Designing a minibinder against Lipomyces protein yippee-like

The target, protein yippee-like from Lipomyces: MYQSDIAAYRCRCAQFILAITPPISNLPHRDPSICGVPSIVIPRNDGRCVFIINADRDRKPTNLRRKDGNDERWFMYHCPRCNLAVAYDTADKEAAYTYILESALLRMDVD

The starting design, a 64-residue minibinder: QYYFISSSIDFGVLIKLAYIYYEILLQGGTVHPSGADFPAFKEALKIVEEEMKDRIEEFKKKKQ

In silico complex, binder last:
């Protein structure tokens, strides 16, 4: 099966943020028992998914507490227009996943 | 543990994503691609980079 569509998403302020195949509606959610913030999981560099994200990535992480009591570092992505947080990585380099904050993005037409 | 639907991505789609990447980059946007090491997307990026090489070189001169 070939993926022939690009899905595009914008910030609530109308700034283009994400172009991706497949659409984020086809991607898994991060385990809510680990993370209480609803997040979509995008795998990086494995051929199942390719995306472009137009956002400013923090150099310094924010520490967040996981539900299991452990701390986790988040390298946040922000909308370049309004600075709303839209995504995060949990590793500085060579992250296996990028997580989308689902409530931050709205689907838009690409055609 | 995450389970993903395994599928092939059409090369035409990868070319379109590569154009989006370079157009945003050339407009001074902050853009992060995924899959840059994925061979098919890497090839698409090279094709588009070659097609846009004059614009990319011109952009690099203006940043100096």
């Amino acid at each position: 099966m070939y993926q022939s569509d690009i899905a595009a998403y914008r910030c609530r302020c109308a700034q283009f943020i994400l172009a991706i195949t497949p659409p984020i509606s086809n991607l898994p959610h991060r385990d809510p028992s680990i993370c209480g913030v609803p997040s979509i999981v995008i795998p990086r560099n494995d051929g199942r998914c390719v995306f472009i994200i137009n956002a400013d990535r923090d150099r310094k992480p924010t520490n967040l507490r996981r539900k299991d009591g452990n701390d986790e570092r988040w390298f946040m992505y922000h909308c370049p227009r309004c600075n709303l947080a839209v995504a995060y990585d949990t590793a500085d380099k060579e992250a296996a996943y990028t997580y989308i904050l689902e409530s931050a993005l709205l689907r838009m037409d690409v055609d | 543990q995450y389970y993903f639907i395994s599928s092939s991505i059409d090369f035409g789609v990868l070319i379109k994503l590569a154009y989006i990447y370079y157009e945003i980059l050339l407009q001074g946007g902050t853009v992060h691609p995924s899959g840059a090491d994925f061979p098919a997307f890497k090839e698409a990026l090279k094709i588009v980079e070659e097609e846009m090489k004059d614009r990319i070189e011109e952009f690099k001169k203006k940043k100096q």

The site centres on the target strand running from Val50 to Arg57. Binder His32 and Ser34 pair with its backbone at Ile53 and Phe51, while the binder's first helix covers target Ile6, Phe16, Ala19, Val50 and Ile52. Binder Tyr2 and Phe4 reach a patch around target Pro28. All structures and binding effects described here are predicted by computation, and none is measured in a laboratory.

Each variant is made from the working design, meaning the best one so far.

Problem: Does S8F/Y21V favour binding or disfavour it?

Solution: It is predicted to disfavour it, so the starting design stays. Binder Ser8 originally rests against target Tyr2, and binder Tyr21 against target Ile52. The variant cannot be placed reliably on the target. Crowding by phenylalanine or poorer coverage by valine could each be responsible.

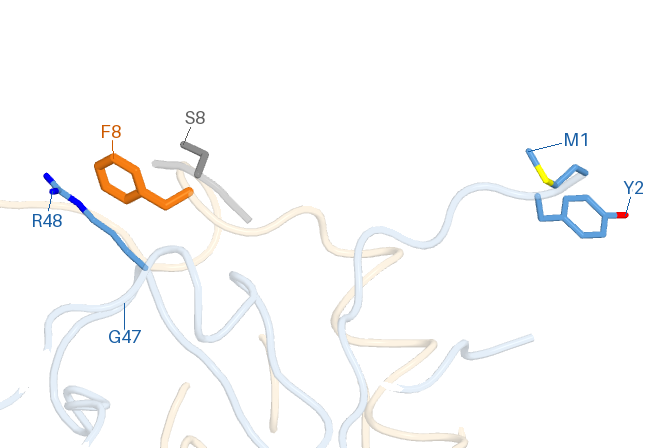
S8F, with the old side chain gray, the new one orange, and target Met1, Tyr2, Gly47 and Arg48 blue. In every panel, a dashed line is a polar contact in that particular model; only those that persist from model to model count as bonds in the text.

Problem: Does I9E/I24R undermine what the working design already does well?

Solution: Yes, predicted binding falls sharply, and the pair is dropped. Binder Ile9 and Ile24 lie against target Thr21 and Phe16, respectively, and no dependable arrangement emerges once they are replaced. Putting charges on these largely nonpolar contacts is probably costly, though the two effects cannot be separated.

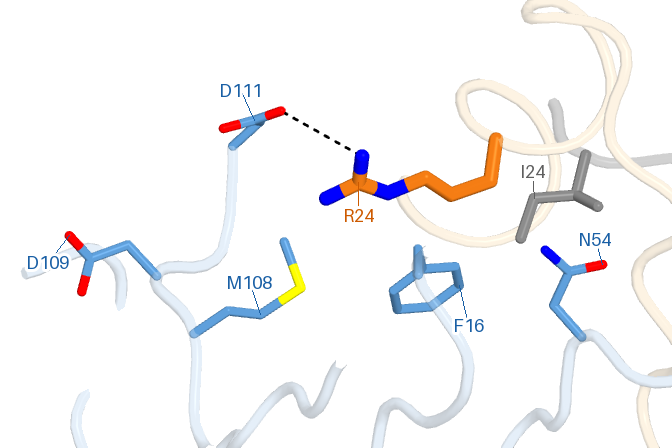
I24R with target Phe16, Asn54 and Met108.

Problem: Judge the V31P variant: does binding to the target drop?

Solution: No, it is predicted to climb, and V31P joins the working design. Binder Val31 sits against target Ile52, whereas proline only grazes target Ile52, Ile53 and Asn54. Elsewhere, binder Ile9 gains contact with target Val50. Proline restricts the backbone, so it may hold neighbouring His32 ready for strand pairing.

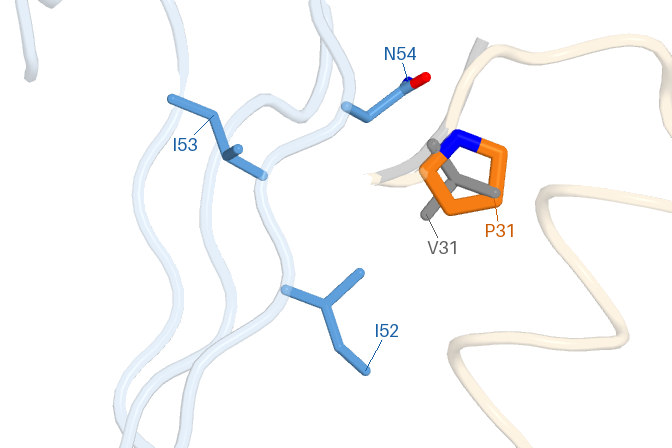
V31P beside target Ile52, Ile53 and Asn54.

Problem: Could S34P boost the binder's affinity for the target?

Solution: No, predicted binding stays about level, and Ser34 remains. This binder serine makes two hydrogen bonds to the backbone of target Phe51. Proline, lacking both an amide hydrogen and a hydroxyl, loses them. It still touches Phe51, however, and adds contact with target Val50 and a backbone hydrogen bond to target Arg44, which may compensate.

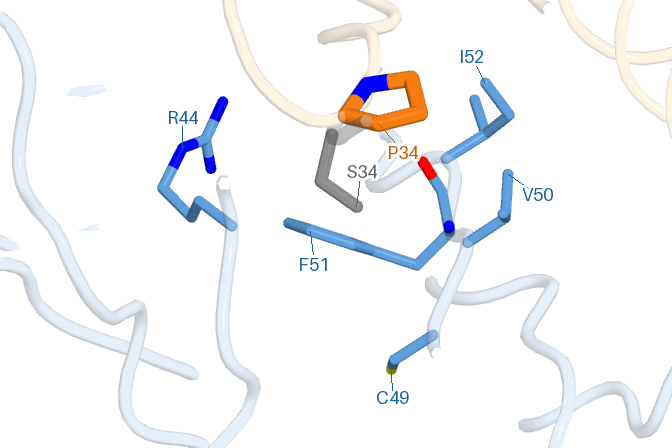
S34P with target Arg44, Val50 and Phe51.

Problem: Does F38E favour binding or disfavour it?

Solution: It favours modelled binding and is carried forward. Binder Phe38 leans from a loop onto target Gly47, while glutamate finds no lasting partner. Binder Lys16 gains a salt bridge to target Asp5, although binder Ile9, Leu17 and Tyr21 lose contact with target Thr21, Ala19 and Ile52, respectively. The benefit may be indirect, as these mixed changes do not clearly explain it.

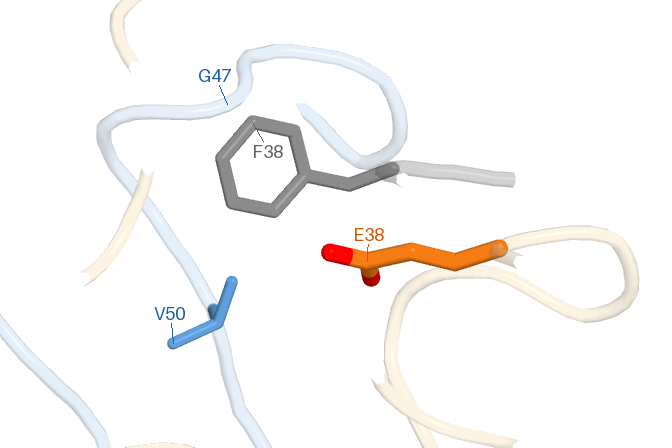
F38E near target Gly47 and Val50.

Problem: Does K16I undermine the working design's hold on the target?

Solution: Yes, the predicted hold weakens, so lysine stays. Isoleucine keeps this first-helix position against target Ile6 but cannot form the salt bridge to target Asp5. The lost charge pair is a plausible cause, though the binder also shifts and several other contacts rearrange.

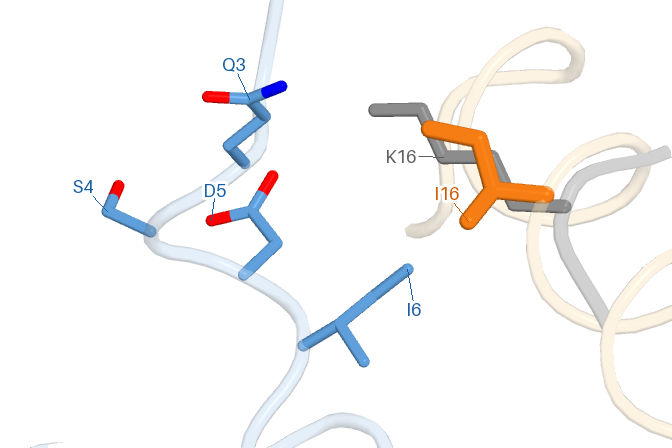
K16I facing target Asp5 and Ile6.

Problem: Judge the F41L variant: does binding drop?

Solution: Yes, computed binding drops, and Phe41 is retained. From the binder's second helix, phenylalanine brushes target Ile52, while leucine brushes target Val50 instead. Among other changes, binder Ile20 loses contact with target Ile52 as binder Tyr21 regains it. The larger ring may help support the packing around this patch.

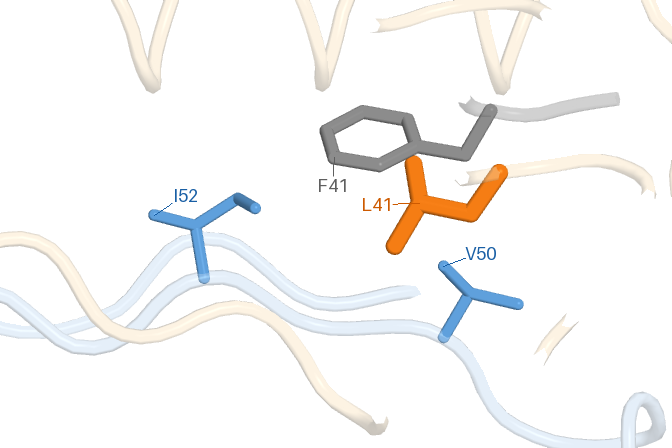
F41L with target Val50 and Ile52.

Problem: Could G35A/A36P strengthen binding?

Solution: Yes, it is expected to, and both substitutions are kept. Binder Gly35 lightly touches target Arg44, and Ala36 has no stable contact. Neither replacement engages the target steadily, but binder Ser34 gains a backbone hydrogen bond to that arginine. Both substitutions limit flexibility and may settle the loop, although neither can be credited alone.

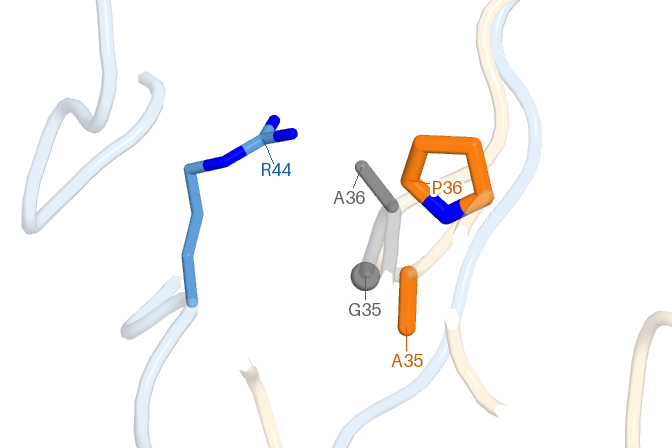
G35A/A36P near target Arg44.

Problem: Does I9V/I24T favour binding or disfavour it?

Solution: It strongly disfavours predicted binding and is discarded. Binder Ile9 contacts target Gly47, Arg48 and Val50, while binder Ile24 meets target Phe16 and Asn54. The variant has no trustworthy placement. Both side chains shrink and one turns polar, so lost hydrophobic packing at either site may be responsible.

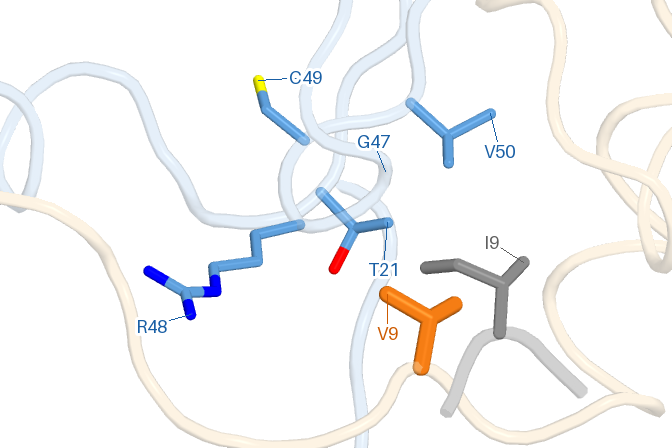
I9V among target Thr21, Gly47, Arg48 and Val50.

Problem: Does P31V undermine what the working design does well?

Solution: Yes, modelled binding suffers badly, so Pro31 stays. This binder proline only skims target Ile52 and Ile53, yet restoring valine leaves the whole complex uncertain. So large an effect from so light a contact supports the idea that proline acts through backbone shape.

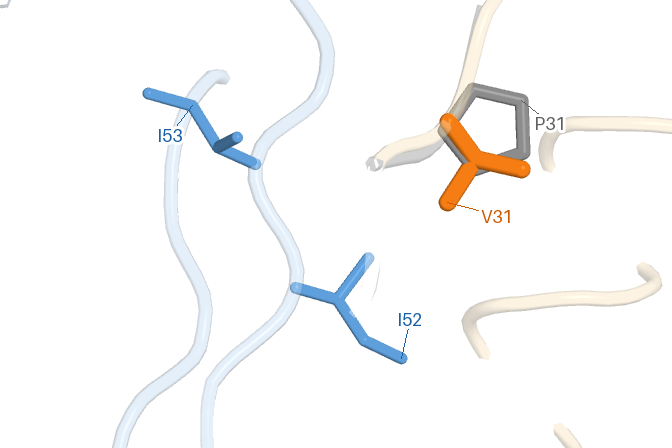
P31V beside target Ile52 and Ile53.

Problem: Judge the I24H variant: does binding to the target drop?

Solution: Yes, it is predicted to drop steeply, and isoleucine is retained. Binder Ile24 fits against target Phe16 and Asn54, but histidine yields no reliable complex. This single substitution shows that the position matters by itself. Arginine, threonine and histidine all appear in much poorer variants, suggesting that the target's aromatic ring prefers a nonpolar neighbour.

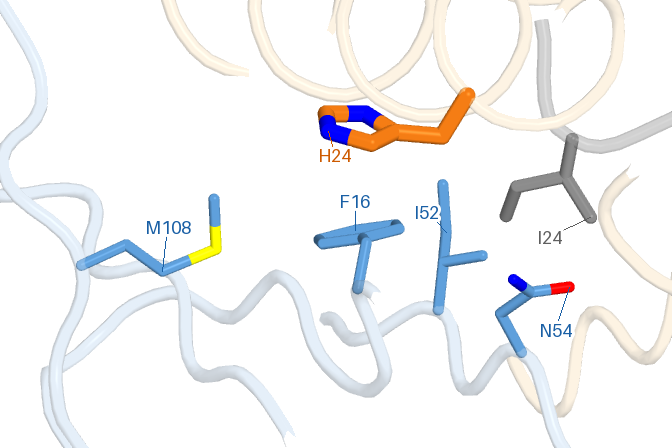
I24H with target Phe16, Ile52 and Asn54.

Problem: Could P33T boost affinity for the target?

Solution: No, it reduces predicted affinity, and the working design stands. On the binder's strand, Pro33 lightly touches target Arg44, Phe51 and Ile52. Threonine hydrogen-bonds to the Phe51 backbone, and binder Thr30 gains a bond to target Asp56. However, binder Ser34 loses its bond to target Arg44 and its contact with target Val50. Those losses, or a looser backbone, may outweigh the gains.

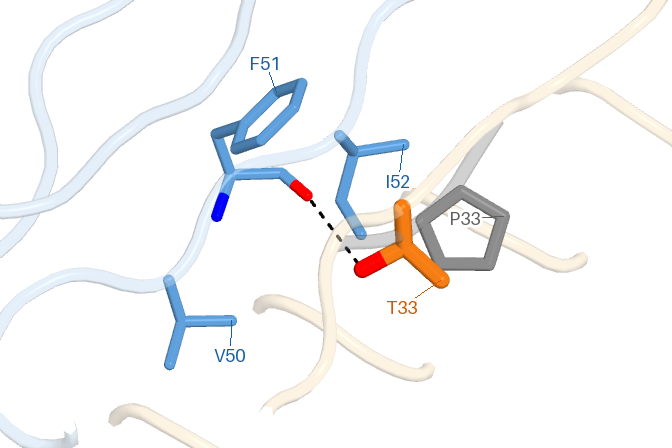
P33T alongside target Val50, Phe51 and Ile52.

Problem: Does S7P/P33T favour binding or disfavour it?

Solution: It favours computed binding, and both substitutions enter the working design. Binder Ser7 has no steady partner, whereas Pro7 grazes target Arg48. Binder Thr33 replaces proline's light contacts with hydrogen bonds to target Arg44 and Phe51. The binder shifts, bringing its Tyr2 onto target Pro28, Arg30 and Val41, while its Thr30 and Ser34 each give up a backbone hydrogen bond. Since P33T alone fares worse, S7P makes the difference here, perhaps by orienting the N-terminal loop. Whether it needs Thr33 is untested.

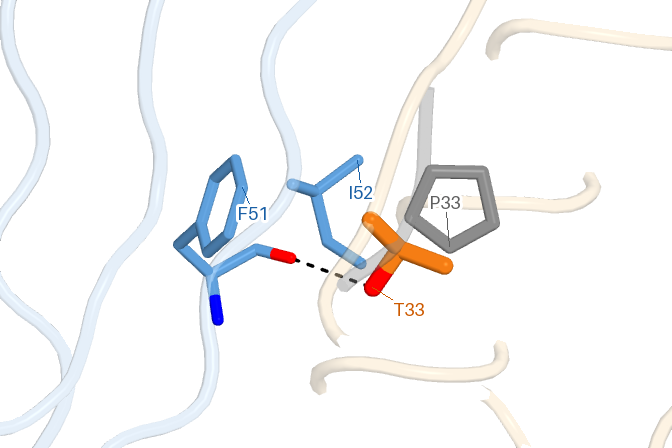
P33T with target Phe51 and Ile52.

Problem: Does Y3R/I9V undermine the working design?

Solution: Yes, predicted binding declines, and neither substitution is kept. Binder position 3 only brushes target Pro28, whether tyrosine or arginine. At binder position 9, valine keeps target Thr21 and Arg48 but loses isoleucine's contacts with Cys49 and Val50. That shorter reach is the likelier cause, though Y3R may contribute.

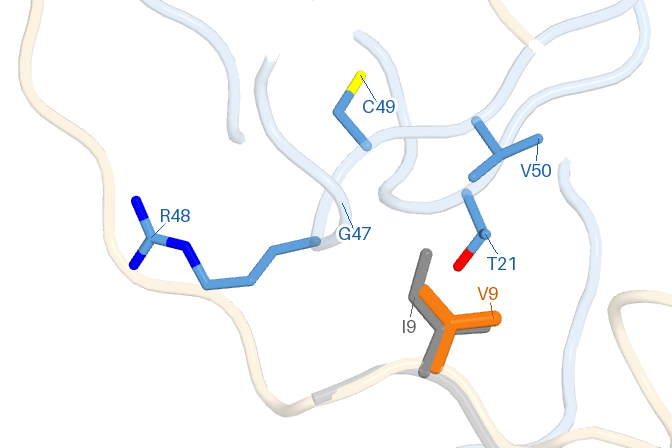
I9V with target Thr21, Arg48, Cys49 and Val50.

Problem: Judge the S6G/I9V variant: does binding drop?

Solution: Yes, modelled binding drops, and the pair is set aside. Binder Ser6 skims target Pro22 and Arg48, while glycine makes a backbone hydrogen bond to that arginine. Binder Val9 again misses target Cys49 and Val50, and binder Phe4 loses target Asp46 and Cys49. Every variant containing I9V fares worse, which implicates the missing carbon without isolating it.

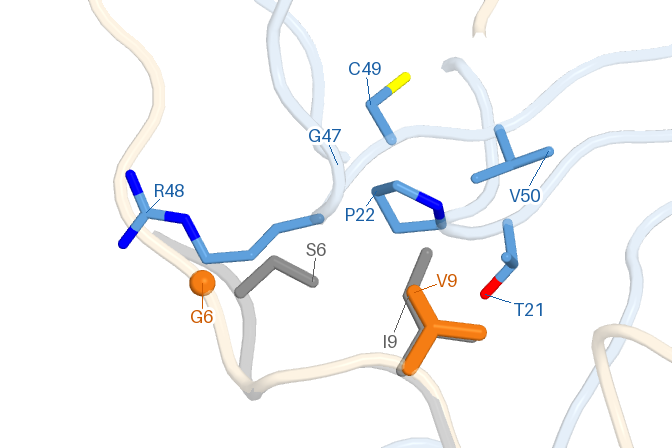
S6G/I9V near target Pro22, Arg48, Cys49 and Val50.

Problem: Could K16R/L17N boost binding to the target?

Solution: No, it is expected to reduce binding greatly and is rejected. Binder Lys16 touches target Ile6, and binder Leu17 nestles among target Ile6, Ala19, Val50 and Ile52. The variant gives no convincing arrangement. Arginine preserves the charge, so polar asparagine in a hydrophobic cluster is the stronger suspect, though neither is tested alone.

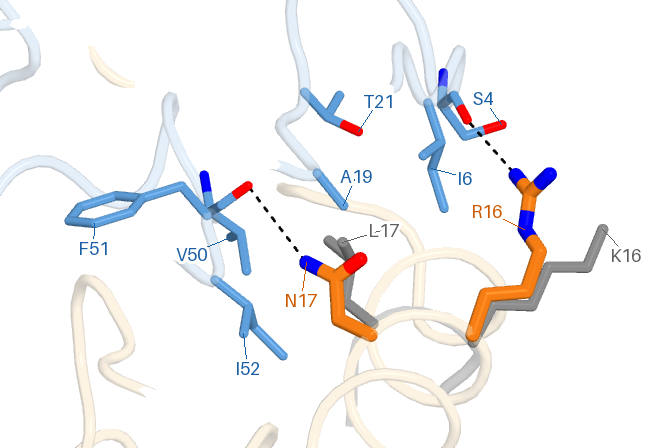
K16R/L17N with target Ile6, Ala19, Val50 and Ile52.

The best design carries S7P/V31P/P33T/G35A/A36P/F38E. Its interface is confidently modelled, and it is predicted to bind far better than the start.

Its sequence: QYYFISPSIDFGVLIKLAYIYYEILLQGGTPHTSAPDEPAFKEALKIVEEEMKDRIEEFKKKKQ

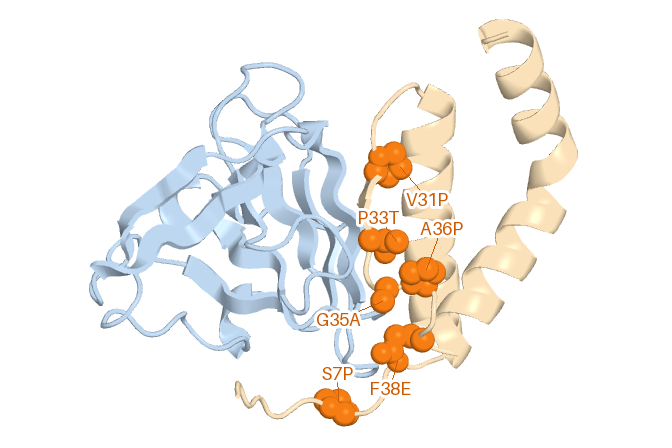
The whole final complex, with the target pale blue, the binder pale orange and side chains that differ from the start as orange spheres.

Against this target, the predictions favour a hydrophobic binder face beside a hydrogen-bonded strand. On that face, binder Ile9 reaches target Cys49 and Val50, while binder Leu17, Ile20, Tyr21 and Phe41 surround target Ile52, and binder Ile24 covers target Phe16. The binder's aromatic Tyr2 and Phe4 extend the interface to target Pro28 and Pro43, respectively. Binder Thr30, His32, Thr33 and Ser34 supply polar groups that bond to the target backbone at Phe51, Ile53 and Ala55.

The predictions also favour restrained backbones near these contacts: binder Pro31, Ala35 with Pro36, and Pro7 with Thr33. They prefer lysine to isoleucine at binder position 16, and glutamate to phenylalanine at 38. They argue against Thr33 without Pro7, leucine at 41, and smaller or more polar side chains at binder positions 9, 17, 21 and 24, although among those four only position 24 is tested by itself.